Reading a minibinder interface on an acetyltransferase

An isoleucine on a surface loop, next to a helix rich in polar side chains, marks this site on an acetyltransferase of the isoleucine patch superfamily. Every structure and binding outcome here is a prediction, with no experimental measurement behind it.

Target sequence: MRERMLAGELYLATDPELVELLERSQRILHTFNLSGPDATLERQSLIQELFGAIGIGSEVKPPFRCDYGFNIVAGERLFINYDCVILDCNRVRLGDRVLIGPKVQIYTATHPLNPTQRRDGWESALPVEIGSDVWIGGGAIICPGVTIGDGATIGAGSVVTRDVPPRVVAAGNPCRVIRHLVESDA

Starting binder, a helical protein of 87 residues: GMSIEELSRKVNKVFEKKYGPKAKKKRIPLQLVLNLMYEKGAEPNLESARKAFKELVEKGFSEVFGKDLEKAEKELLELFKEALKEE

Folding the sequences together gives this model.
């Protein structure tokens, strides 16, 4: 089932290997989310264990939630503010210097539109890719299979259902490009 | 000059060559040292890495390095020595 999940194929999350991997990540998150305010080094150690990779200078503020954790691969100087959720049933790639506002939700997980398949427990997951120097405003939702280009800004509360080009400001539900950045913005 | 970010990339490349991409328990102490150097704006050199290691031990994080701190320090500093030889 793990191979099917990562391939974007229908899979059952009740598979024993997937259950064990989820239990592992949830134990790490429990400790992370109960840490005291001064436990900065402990939280760094826990995030290094939880994520597939995360570069130096990065910070994830508790509370934080994800599925497996190991499908999250991030570059240097990532900042994730409070109350974020990343459903990493497939790869979530974050570039360098990504700023994520509070209560941002990144979804790779989805369910079949067919209600019989949904009733039978079938799921699938599509990867999410977020480029370098991206700023995601608080409360935004990033849907499965979305790519956000380098240097883009996502307005607070946006619902991103389609790819966002590099170096734009995009906002709304559904999220749309509202401005292209010019060289003077650089 | 070399930045801490550049040193980090070089040291992690040396780490992966020596231990492989899946040696997470050995990678965590390296990342903590690198993060401390980054936060302090340390010079990207061996002395700063040694100081960061000792500071982590003084702050009570010796368990991430294992039972033999002298061996752990030596192994960690060898990664930095090799990384600093590259241009």

That isoleucine is the target's I56. Binder helix 1 lies against I56 and E76, helix 2 runs from the target helix (Q44, S45, Q48, E49) to I56, and helices 3 and 4 reach target L41. Each variant is made from, and compared with, the current lead, initially the starting binder. All substitutions are in the binder.

Does binding survive S8A, Q31K, L32W and L34A intact?

Result: No, it is predicted to weaken sharply, and no reliable bound structure emerges. In the lead, S8 and L34 touch target I56, while Q31 and L32 lie along the target helix. The alanines may uncover the isoleucine and tryptophan may crowd the helix, but the effects cannot be separated.

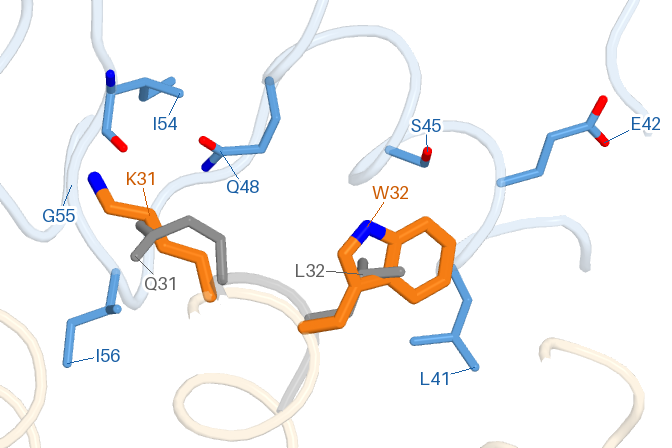
L32W and Q31K are overlaid on the earlier pose near target S45, Q48 and I56, with old side chains gray, new ones orange and target residues blue. These views use one predicted model apiece and draw its polar contacts as dashes; only those that persist from model to model count as bonds in the text.

Is the combination S8D, R9Y and L34I positive, negative or null for affinity?

Result: Strongly negative, the prediction says, with the binder's placement left uncertain. Tyrosine cannot replace the salt bridge from R9 to target E76, and aspartate would put a charge against the nonpolar target I56. Either could be costly.

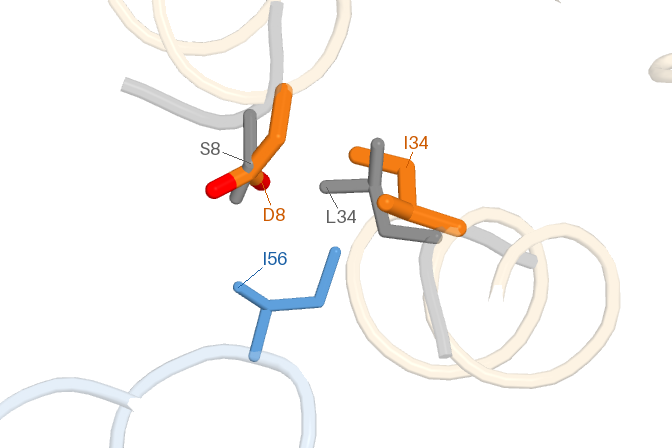
S8D and L34I appear beside target I56.

Do I28V and E86Q leave binding unchanged?

Result: Yes, predicted binding is about the same, and the lead stays. Valine, one carbon smaller, still reaches target S45, Q48 and E49 from helix 2, although binder N35 loses its packing against Q44. Position 86, on helix 5, makes no lasting contact in either form.

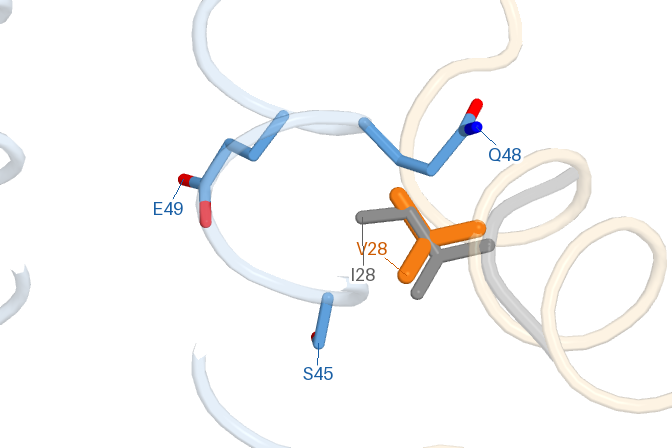
I28V faces target S45, Q48 and E49.

Is the variant with S8M and L56V predicted to be the better binder?

Result: No, it is predicted far worse and finds no dependable docking position. Methionine lengthens the small side chain facing target I56, while valine shortens the helix 3 leucine resting on target L41. Crowding at one spot or a gap at the other is plausible.

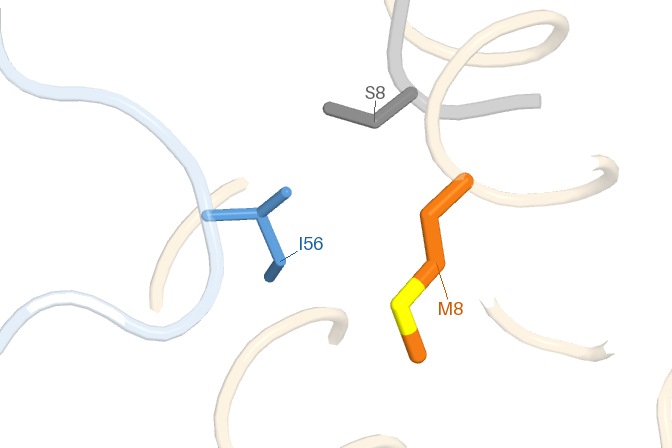
S8M is shown with target I56.

What do R9S and Q31K do to the strength of the complex?

Result: They greatly weaken the modelled complex, whose geometry becomes uncertain. Serine lacks the reach and charge that pair R9 with target E76, and lysine replaces a neutral amide against target Q48. Both positions have changed in earlier losses, but never alone.

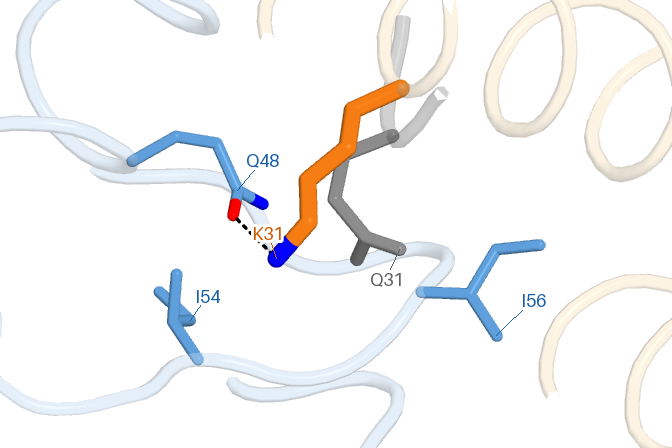
Q31K sits near target Q48, I54 and I56.

Does binding survive I4M, A23E and E63K intact?

Result: Yes, and it is predicted to improve, so this variant becomes the current lead. Position 4 on helix 1 only grazes target I56 before and after, and neither loop position 23 nor helix 4 position 63 holds a contact. Binder K24 and N35 actually lose packing against target E49 and I56, respectively. The contacts do not explain this gain.

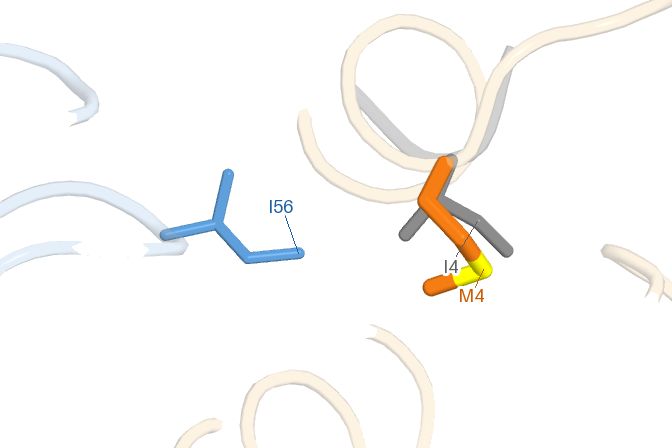
I4M is drawn with target I56.

How does the set R9I, L32H and Y38Q rate for affinity: positive, negative or null?

Result: Negative by a wide predicted margin, with no trustworthy bound arrangement. Isoleucine removes the charge paired with target E76. On helix 2, more polar side chains replace the leucine against target Q44 and S45 and the ring covering I56 and G57, so several supports may fail together.

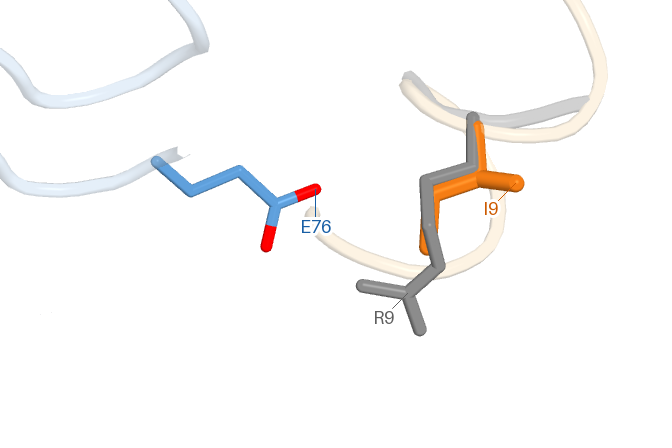
R9I is superimposed on the earlier pose beside target E76.

Do E5F and I28V leave binding unchanged?

Result: No, computed binding goes up, and both substitutions enter the current lead. E5 touches only target E76, a fellow acid, whereas F5 spreads across I56, E76 and R77. V28 keeps target Q48 and E49 but lets go of S45. New hydrogen bonds link binder Q31 to the target's I54 backbone and binder N35 to Q44. Since the earlier variant containing I28V is neutral, phenylalanine is the likelier contributor, though it is never tested alone.

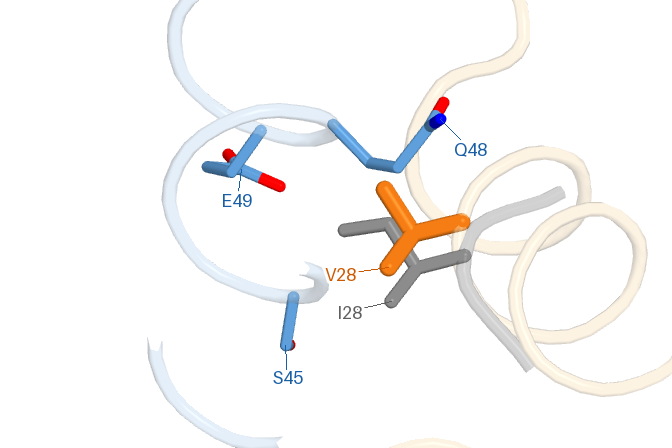
I28V lies alongside target S45, Q48 and E49.

Is the variant carrying F5H, V28Y, Q31L and F61M predicted to bind better?

Result: No, it is predicted much worse. All four positions keep their packing partners, and H5 and Y28 even add hydrogen bonds, to target E76 and the E49 backbone respectively. However, L31 cannot bond to the target's I54 backbone, and binder K24 loses its bond to the Q48 backbone. Those losses may matter, but the contacts hardly account for so large a drop.

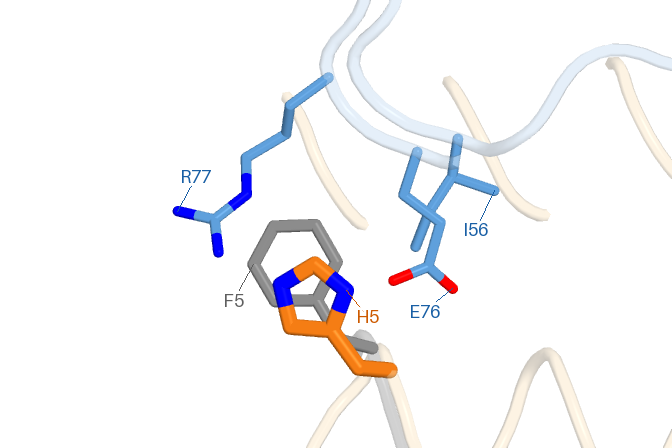
F5H is shown among target I56, E76 and R77.

What do Q31N, K54R, F61M and E86S do to the strength of the complex?

Result: They strengthen it in the prediction, and all four pass into the current lead. The shorter amide of N31 trades the bond to the target's I54 backbone for one to Q48. M61 covers target L41 and E42 as phenylalanine does, and binder positions 54 and 86 stay out of steady contact. Binder V28 regains target S45, and K59 reaches L41. A closer fit along the target helix may be the reason, with no single substitution clearly responsible.

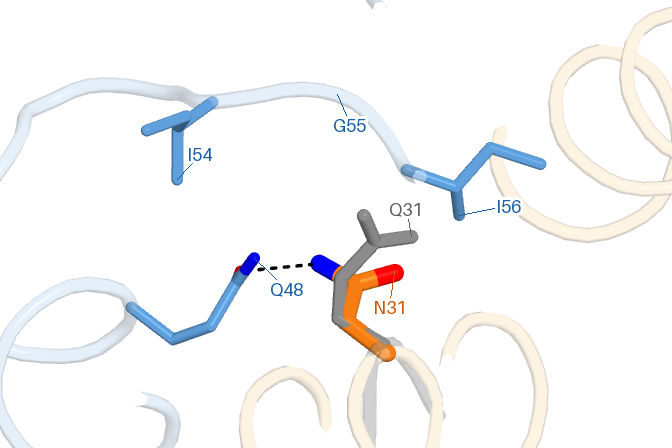
Q31N appears near target Q48, I54, G55 and I56.

Does binding survive F5W, S8F and K24Y intact?

Result: No, it is expected to weaken. W5 keeps the same partners, and F8 touches target G55 as well as I56. On helix 2, K24 donates hydrogen bonds to the target backbone at Q48, F51 and G52, whereas Y24 merely rests against G52 and F70. An ammonium group suits clustered carbonyls, and added aromatic surface apparently does not compensate.

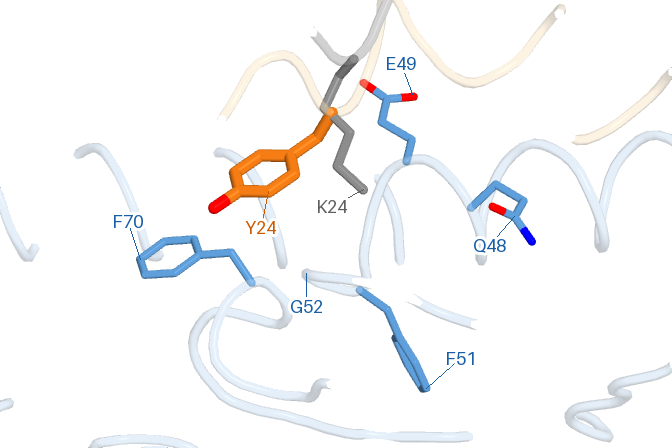
K24Y is drawn with target Q48, F51, G52 and F70.

Do M4W, L34M and N35S rate as positive, negative or null for affinity?

Result: Heavily negative, as computed. W4 remains at the fringe of target I56, and M34 makes fuller contact with it than leucine does. N35 bridges target Q44 and the G57 backbone by hydrogen bonds, but serine only brushes them. Its short reach is a plausible cause.

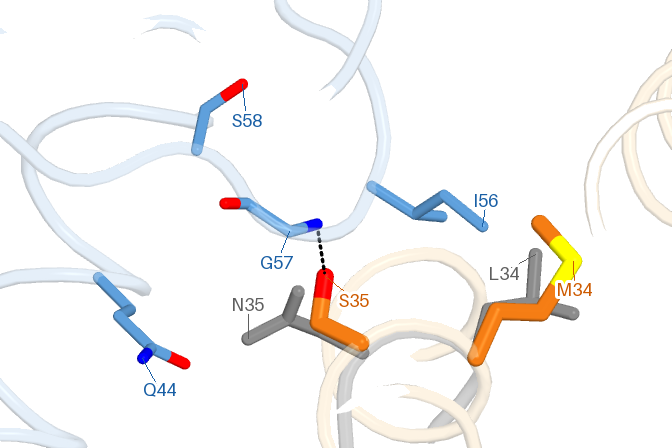
N35S and L34M face target Q44, I56, G57 and S58.

Do S8H and K24I leave binding unchanged?

Result: No, predicted binding goes down. H8 still touches target I56, while I24 leans on target E49 and loses lysine's backbone hydrogen bonds. This echoes K24Y, although both variants also enlarge position 8, which may share the blame.

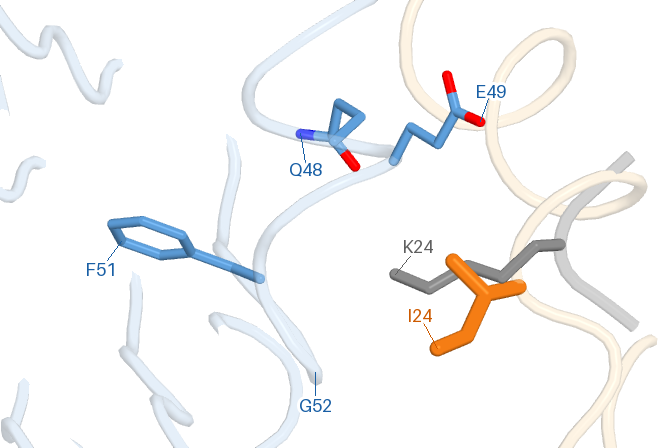
K24I sits by target Q48, E49, F51 and G52.

Is the variant with F5L, R9S and N35Q predicted to be the better binder?

Result: No, it is predicted far worse. L5 no longer reaches target R77, and S9 gives up the salt bridge to E76. The longer Q35 bonds to the target backbone at G57 and S58 but abandons Q44, suggesting that an amide's length matters as well as its chemistry.

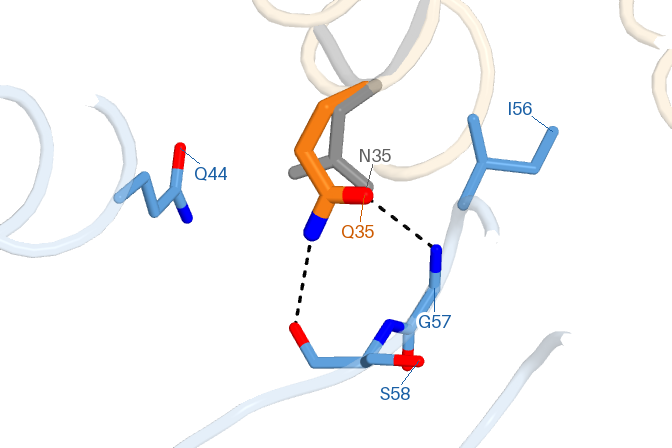
N35Q is shown with target Q44, I56, G57 and S58.

What do L32D, M61L and V64A do to the strength of the complex?

Result: They weaken the modelled complex severely. L61 keeps target L41 and E42, and A64 loses only a glancing touch on S45. D32 gains a hydrogen bond to target S45 but stops packing against Q44. Meanwhile binder N35 loses its bond to Q44, V28 leaves S45 and L56 leaves L41. A charge in place of leucine may unsettle this whole stretch.

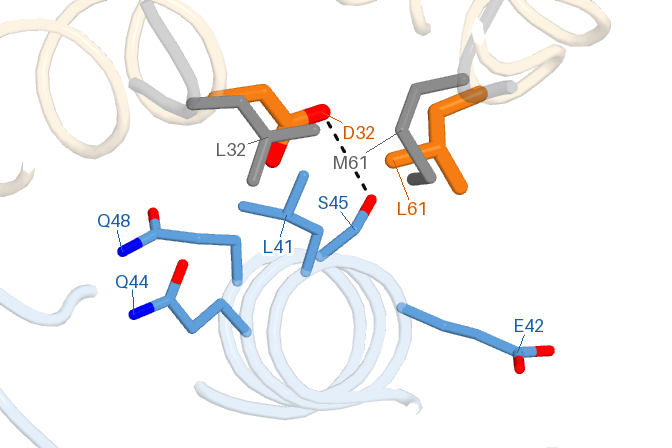
L32D and M61L line target L41, E42, Q44, S45 and Q48.

The best design overall is the current lead, carrying I4M, E5F, A23E, I28V, Q31N, K54R, F61M, E63K and E86S. It is predicted to bind far better than the starting binder, with a confidently modelled interface.

Final sequence: GMSMFELSRKVNKVFEKKYGPKEKKKRVPLNLVLNLMYEKGAEPNLESARKAFRELVEKGMSKVFGKDLEKAEKELLELFKEALKSE

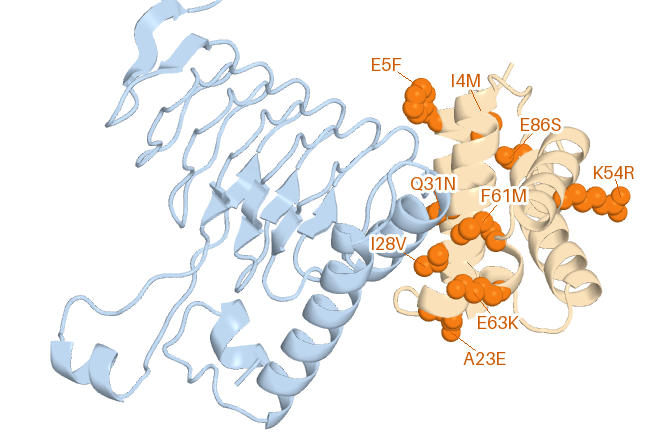
The final complex shows the target in pale blue and the binder in pale orange, with substituted side chains as orange spheres.

Around the target's I56, the predictions favor phenylalanine at binder position 5, a small serine at 8 and tyrosine at 38, with R9 pairing with target E76. Along helix 2 they favor polar groups of the right length: K24 for the target backbone at Q48, F51 and G52, N31 for Q48, N35 for Q44 and G57, and the unvaried E39 for Q44. Moderately sized nonpolar side chains meet the target helix, with binder V28 and L32 around S45, and L56 and M61 joining K59 at L41.

Because substitutions come in groups, each preference is an inference. Together, the predictions argue against removing the positive charges at binder positions 9 and 24, putting bulk or charge at 8, resizing N35, or replacing L32 with a polar or very large side chain.